# A nanobody against a Priestia helix-turn-helix regulator

The target was a helix-turn-helix transcriptional regulator from Priestia, or possibly one domain of it.

Target sequence: MMNKTKKLYSYKRNEKLIQARKGRELTQKQTAAIFGTSRQYICQIERGERRPGPEFAEKLAKFFAMSVQDLR

The binder was a 124-residue nanobody (VHH), numbered here sequentially along its chain rather than by an antibody scheme.

Starting sequence: QVQLQESGGGLVQPGGSLRLSCAASGRTFRTIYMGWFRQAPGKGREFVASILGRNGRTDYTDSVKGRFTISRDNAKNTMYLQMNNLKPEDTATYYCARLELEDDDDDGPAELHWGQGTQVTVSS

A model of the two together, with the target as the first chain:
């Protein structure tokens, strides 16, 4: 039986990433096209549901002028 | 459909300068984004600089700020990367990229196009 503890630890939106994307006037779909990934993956990262792997986190950080710590 | 051709790469000493050009040919409908990326041997392709198509905002990765300047000439359908005070760590193949809308719907499909790359080598 799996314990479901996530309700008390709701995913935290990555507001820095969201504002960095919006400040460049890019949609999630357009951002995904730039990185060769899916819109759904960008959405999940922004919602805090997924953490990008180290390599992708570095690509996002350099593109959006963020630290890797802001993305992991 | 859209073809991108980089030029202006070469061998330069540390502290030197180069200017890269990226000429687009073929049909472009609406360019949302133009950018330069680079790839060193054994590493992934990384962002360098960009221009947003609508408002002209420029962005740079931290390691090139103050040394590199991206610009465009819309009449020639060409963008440029002026690289000053070059360092050995800038050695890479430089690629230009354009993100084009395929129709006039701002939320419609968009396709990223890449050039073939131009080599920049900074070495004494």
């Amino acid at each position: 039986m799996m314990n479901k503890t996530k309700k008390l630890y709701s995913y935290k939106r990555n507001e820095k990433l969201i504002q960095a994307r919006k400040g460049r006037e890019l949609t999630q779909k357009q951002t995904a096209a730039i990185f060769g990934t899916s819109r759904q993956y960008i959405c999940q990262i922004e919602r805090g549901e997924r953490r990008p792997g180290p390599e992708f986190a570095e690509k996002l950080a350099k593109f959006f002028a963020m630290s890797v710590q802001d993305l992991r | 459909q859209v073809q991108l051709q980089e030029s202006g790469g070469g061998l330069v000493q540390p502290g030197g300068s180069l200017r890269l050009s990226c000429a687009a040919s073929g049909r472009t409908f609406r360019t949302i984004y133009m950018g330069w990326f680079r790839q060193a041997p054994g590493k992934g392709r990384e962002f360098v600089a960009s221009i947003l198509g609508r408002n002209g905002r420029t962005d740079y990765t931290d390691s090139v700020k103050g040394r590199f300047t991206i610009s465009r000439d819309n009449a020639k359908n060409t963008m440029y990367l002026q690289m000053n005070n070059l360092k050995p760590e800038d050695t890479a193949t430089y690629y230009c990229a354009r993100l084009e809308l395929e129709d006039d719907d701002d939320d419609g499909p968009a396709e990223l196009h890449w050039g073939q790359g131009t080599q920049v080598t900074v070495s004494s």

The site on the target comprised the helical residues G23, R24, K29, Q30, A33, I34, K59, K62 and F63, together with the loop from E25 to T27. Each step altered the best design so far, called the template, and was compared with it. All structures and outcomes below were computed, and remain predictions unverified by experiment.

## Step 1: L99→V

The binder's L99, in CDR3, lay against the target's Q30 and I34. Taken on its own, L99→V appeared to disfavor binding in the model, and it was dropped. The variant could not be placed reliably on the target. Valine is shorter than leucine and branches nearer the backbone, so it probably filled this space less well.

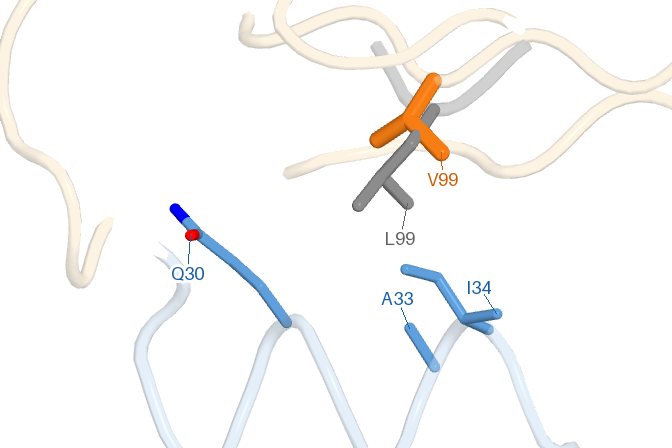
L99→V laid onto the template's pose near target Q30, A33 and I34, with the old side chain gray, the new one orange and target residues blue. Each close-up shows one of several predicted models, with close polar atoms joined by dashes; the text goes by what most predictions agree on, which may be fewer bonds.

## Step 2: N55→D

N55, in the binder's CDR2, made a hydrogen bond to the target's E25. N55→D seemed to diminish predicted affinity and was not kept. No dependable pose emerged. Aspartate has nearly the shape of asparagine, but it lacks the amide's hydrogen-bond donor and would probably be repelled by the glutamate.

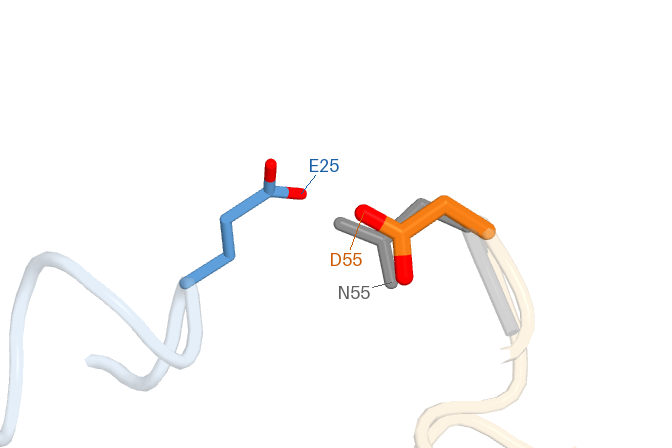
N55→D laid onto the template's pose beside target E25.

## Step 3: L101→Q

The binder's L101, in CDR3, only grazed the target's Q30. L101→Q greatly improved predicted binding and entered the template. The new glutamine formed a hydrogen bond with Q30. Side-chain amides can both donate and accept hydrogen bonds, so the substitution likely turned an underused greasy residue into a specific polar partner.

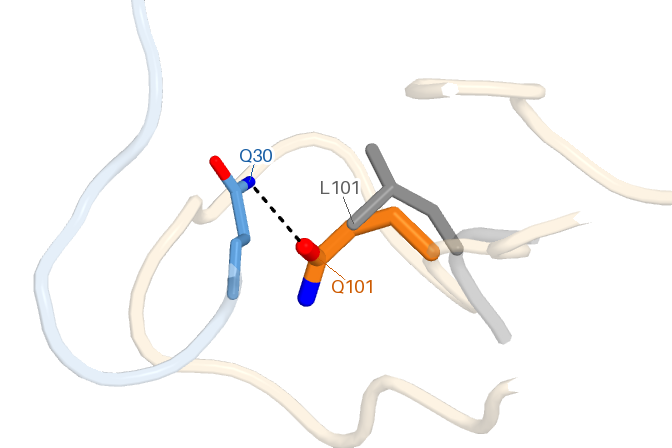
L101→Q beside target Q30.

## Step 4: L99→F

This substitution put an aromatic ring in place of the binder's leucine that rested on target Q30 and I34. Given L99→F, predicted binding dropped sharply, and leucine stayed. The model found no convincing pose. Since both the smaller valine and the bulkier phenylalanine fared worse, the position seemed to require a particular size and shape as well as hydrophobicity.

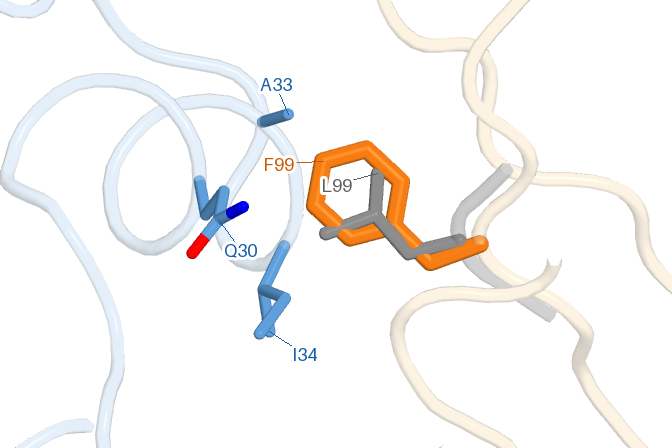
L99→F near target Q30, A33 and I34.

## Step 5: I32→N and D59→E

The binder's I32, in CDR1, sat against target Q30, while its D59, in CDR2, formed a salt bridge with target R24. Taken together, the substitutions appeared to disfavor binding strongly in the model, and neither was kept. The pose became uncertain. Asparagine removed nonpolar surface and glutamate lengthened the acidic arm, but this step alone could not say which mattered.

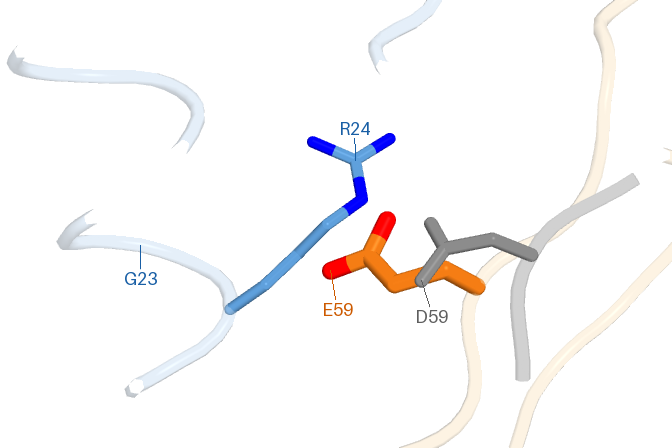
D59→E near target G23 and R24.

## Step 6: F29→G

F29, in the binder's CDR1, had no lasting contact with the target. F29→G seemed to lower predicted affinity and was set aside. Glycine made no steady contact either, although the binder's L52 gained packing with target L26, and its D59 with target R24. These contacts did not explain the loss. Possibly the ring had supported the loop, which glycine would leave more flexible.

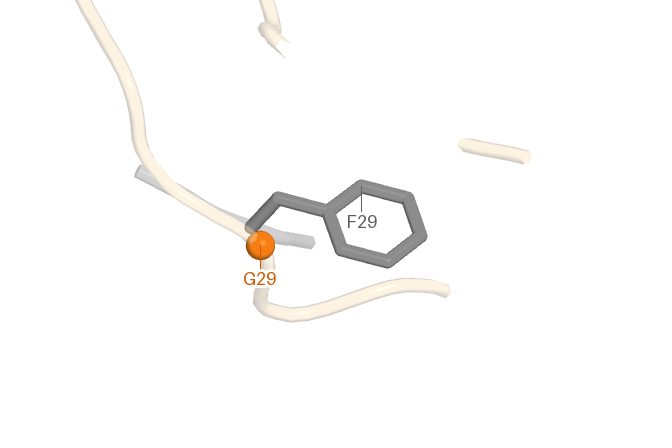
F29→G, with no target residue close enough to be drawn.

## Step 7: I32→N

Here the binder's I32, which leaned on target Q30, was changed by itself. I32→N severely weakened predicted binding, so the template kept isoleucine. Again there was no trustworthy pose. Although Q30 has a polar tip, position 32 probably needed nonpolar surface to lie along it. This substitution was enough to account for the loss in step 5, leaving the effect of D59→E unknown.

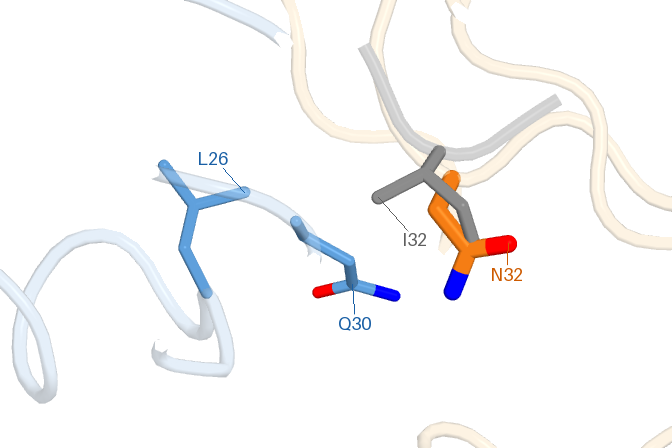
I32→N near target L26 and Q30.

## Step 8: N55→D and R57→E

In this template, the binder's N55 only brushed target E25. Its CDR2 neighbor R57 hydrogen-bonded to the backbone of target G23 and lay against target R24, despite their shared positive charge. With both substitutions, predicted binding fell steeply, and the pair was discarded.

No reliable pose was found. An acid facing R24 might look attractive, but glutamate cannot replace arginine as a hydrogen-bond donor, and both new charges may have repelled E25. N55→D had already been unfavorable alone, so the share due to R57→E remained unclear.

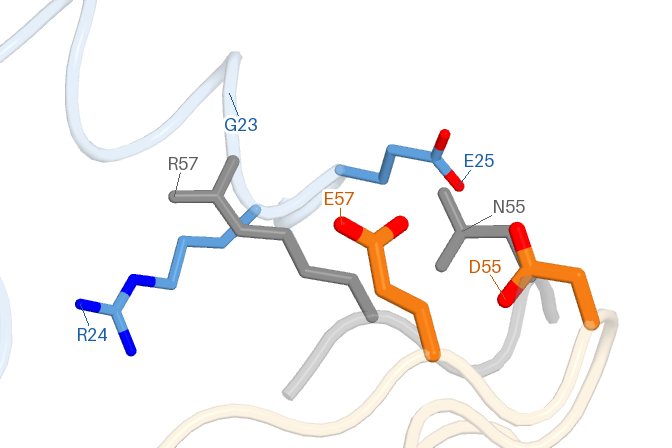
R57→E and N55→D near target G23, R24 and E25.

## Step 9: A110→D

The binder's A110, in CDR3, made only glancing contact with target A33. Taken on its own, A110→D appeared strongly unfavorable for predicted binding and was not adopted. The model could not settle on a pose. Aspartate is larger than alanine and costly to strip of water, so it may have fitted poorly against the target's helix.

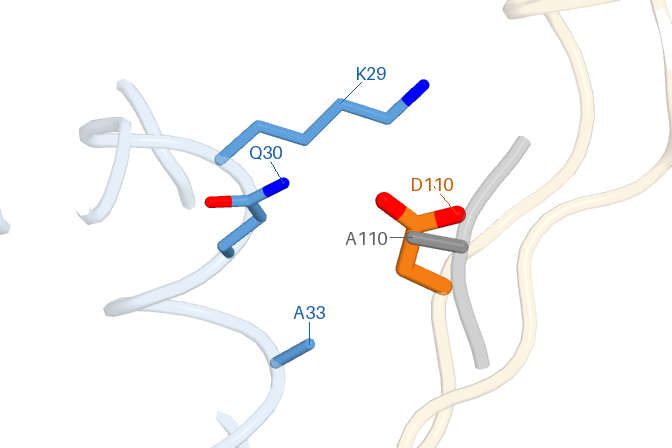
A110→D near target K29, Q30 and A33.

## Step 10: Y33→F

Y33, in the binder's CDR1, rested on the target's I34 and F63. Y33→F seemed to enhance predicted affinity, and it joined the template. Phenylalanine kept the same partners, so no new contact explained the gain. The substitution removes only a hydroxyl, and a plausible reading is that this hydrophobic patch preferred a wholly nonpolar ring.

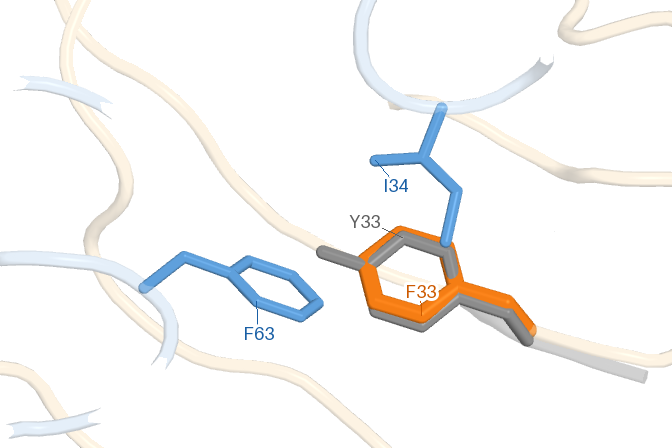
Y33→F beside target I34 and F63.

## Step 11: A110→V

The binder's A110, just within reach of target A33, was next given a branched nonpolar side chain. A110→V greatly weakened predicted binding, and alanine was retained.

Valine pressed against target K29 and A33, and the whole pose shifted. The binder's I32 traded its packing on Q30 for a backbone hydrogen bond, its F33 gained target A33 but lost F63, and its framework F37 reached I34. Framework E46 stopped packing against target K62. Together with the aspartate result, this suggested little spare room at position 110: added local contact came at the expense of the wider fit.

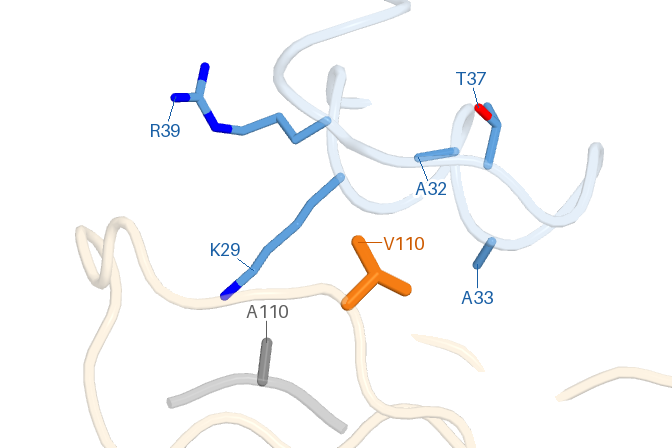
A110→V near target K29, A32, A33, T37 and R39, with the old binder laid onto the new pose.

## Step 12: I32→V and A110→V

This step shortened the binder's I32, which lay on target Q30, and enlarged its A110, which skimmed target A33. Given the pair, predicted binding dropped a long way, and the template was unchanged.

The pose moved again, with V110 against target K29 and A33, and the backbone of V32 hydrogen-bonded to Q30. The binder's F33 lost F63 and gained Q30, its F37 and F47 met I34, and its E46 lost both packing and salt bridge with K62. The resemblance to step 11 pointed to A110→V as the likely cause.

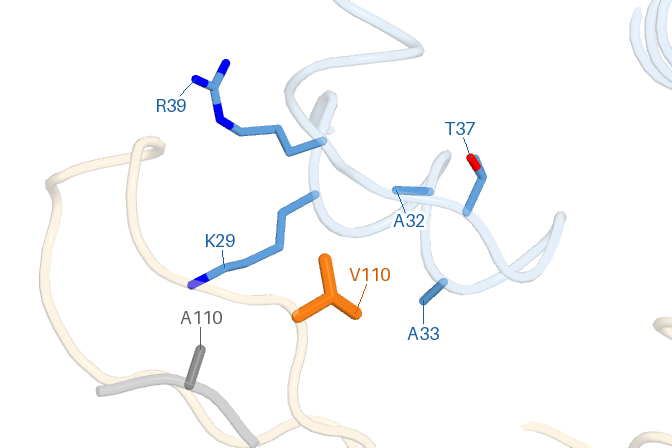
A110→V near target K29, A32, A33, T37 and R39, with the old binder overlaid on this variant's pose.

## Step 13: L112→N

L112, in the binder's CDR3, was in contact with target I34. Taken on its own, L112→N appeared to disfavor binding heavily in the model and was rejected. The variant had no well-defined pose. Asparagine branches like leucine, but isoleucine's side chain offers its amide nothing to bond with, so lost hydrophobic packing was the likely cost.

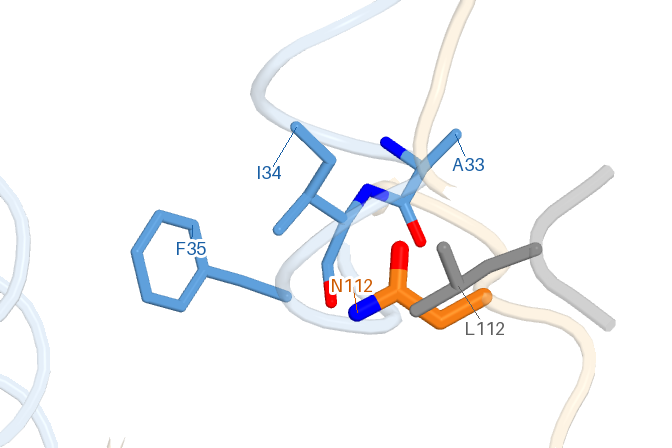
L112→N laid onto the template's pose near target A33, I34 and F35.

## Step 14: G108→A

The backbone of the binder's G108, in CDR3, hydrogen-bonded to target K29. G108→A seemed to leave predicted affinity roughly intact, and the template kept glycine. Alanine touched K29 only lightly. Meanwhile, in CDR2, S50 gained a hydrogen bond to target R24, and L52 moved from R24 to E25. Either these changes balanced out or the original bond contributed little.

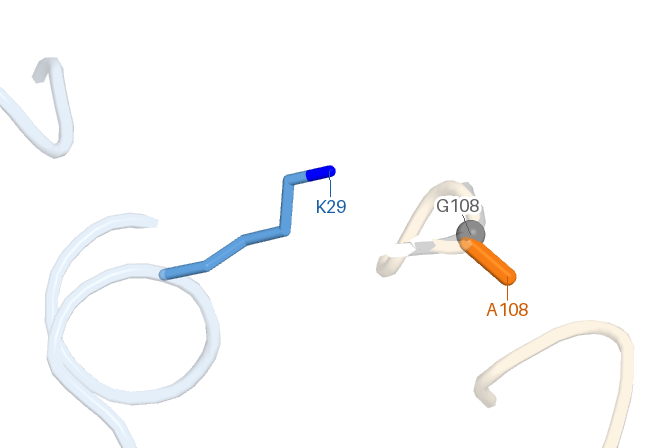
G108→A beside target K29.

## Step 15: L52→T and D103→G

The binder's L52, in CDR2, lay against target R24, whereas D103, in CDR3, had no consistent partner on the target. Together, L52→T and D103→G improved predicted binding, and both were carried into the template.

T52 settled against target L26, the binder's S50 hydrogen-bonded to R24, and G103 still made no steady contact. The smaller threonine may have suited the target's loop, while glycine may have relaxed the acidic CDR3 and reduced its charge. Neither was tested alone, so the credit could not be divided.

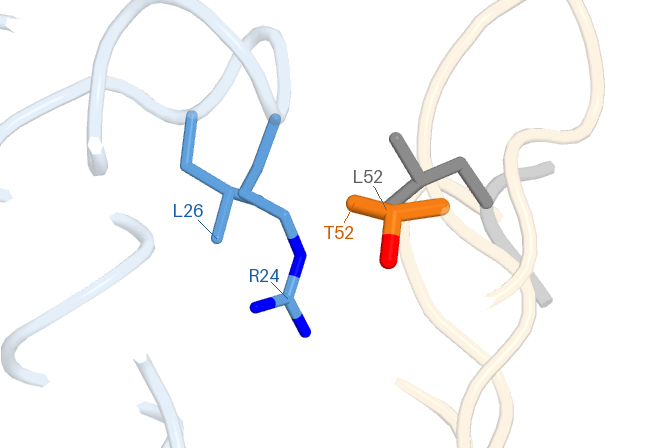
L52→T near target R24 and L26.

## Step 16: Q101→L

This substitution restored the binder's original leucine where Q101 hydrogen-bonded to target Q30. Given Q101→L, predicted binding fell, so glutamine stayed. Leucine scarcely reached Q30, and the binder's T52 lost contact with target L26. The backbone of the binder's D106 picked up a hydrogen bond to Q30, apparently without making up the difference. The reversal supported the explanation offered in step 3.

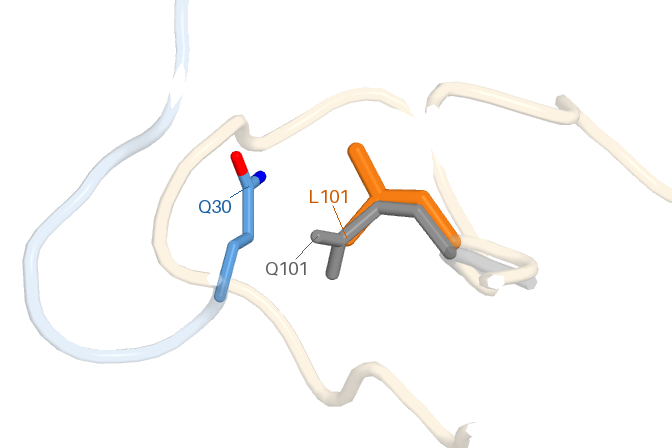
Q101→L beside target Q30.

## Step 17: I32→V

The binder's I32, resting on target Q30, was shortened by one carbon with no accompanying change. Taken on its own, I32→V appeared about neutral for predicted binding, and isoleucine was kept. Valine still lay against Q30, while the binder's T52 exchanged its L26 contact for a hydrogen bond to the backbone of target R24. Set beside the asparagine result, this suggested that a branched nonpolar side chain mattered more here than exact length.

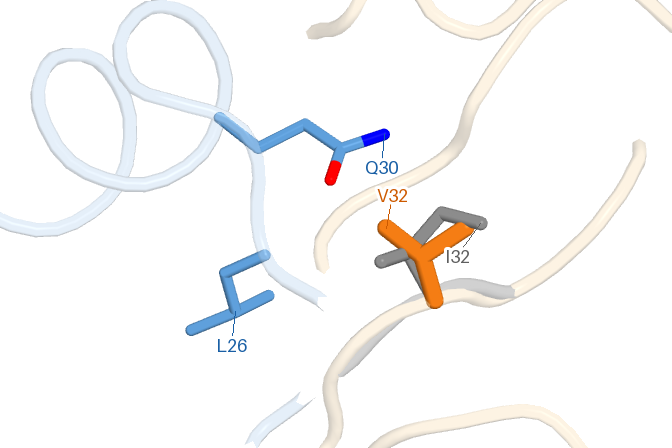
I32→V near target L26 and Q30.

## The final design

The best design came from step 15 and carried Y33→F, L52→T, L101→Q and D103→G. It was predicted to bind far better than the starting nanobody, with a confidently modelled interface.

Final sequence: QVQLQESGGGLVQPGGSLRLSCAASGRTFRTIFMGWFRQAPGKGREFVASITGRNGRTDYTDSVKGRFTISRDNAKNTMYLQMNNLKPEDTATYYCARLEQEGDDDDGPAELHWGQGTQVTVSS

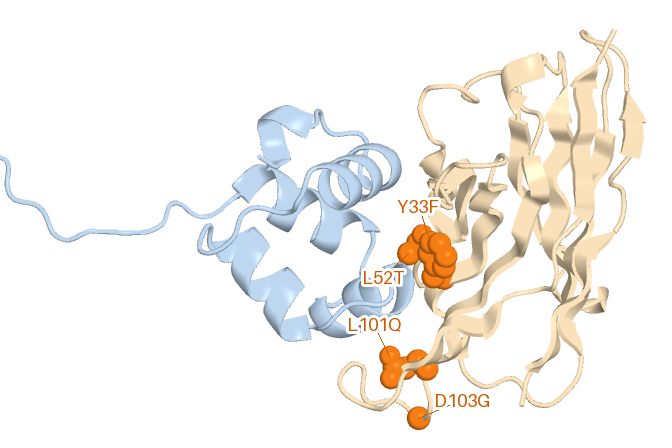
The whole final complex, with the target pale blue, the binder pale orange and the side chains that differ from the start as orange spheres.

## What this target wants from a binder

The predictions favored a closely fitted hydrophobic core around target I34 and F63. On the binder, that meant leucines at 99 and 112 against I34, and phenylalanine rather than tyrosine at 33, touching both. Target Q30 was best served by nonpolar packing from L99 and an isoleucine or valine at 32, plus a hydrogen bond from glutamine at 101.

Around the target's G23 to L26 stretch, the favored design used a neutral amide at binder position 55 facing E25, R57 bonded to the backbone of G23, and D59 and S50 engaging R24. Threonine at 52 was favored in company with glycine at 103. Framework F47 met target F63 and E46 paired with target K62, though neither was varied.

The predictions argued against resizing the binder's L99, putting asparagine at 32 or 112, placing an acid at 55, enlarging A110, or reducing F29 to glycine. Above all, they favored preserving the overall fit, since extra local contacts did not compensate for a pose that pulled away from target K62 and F63.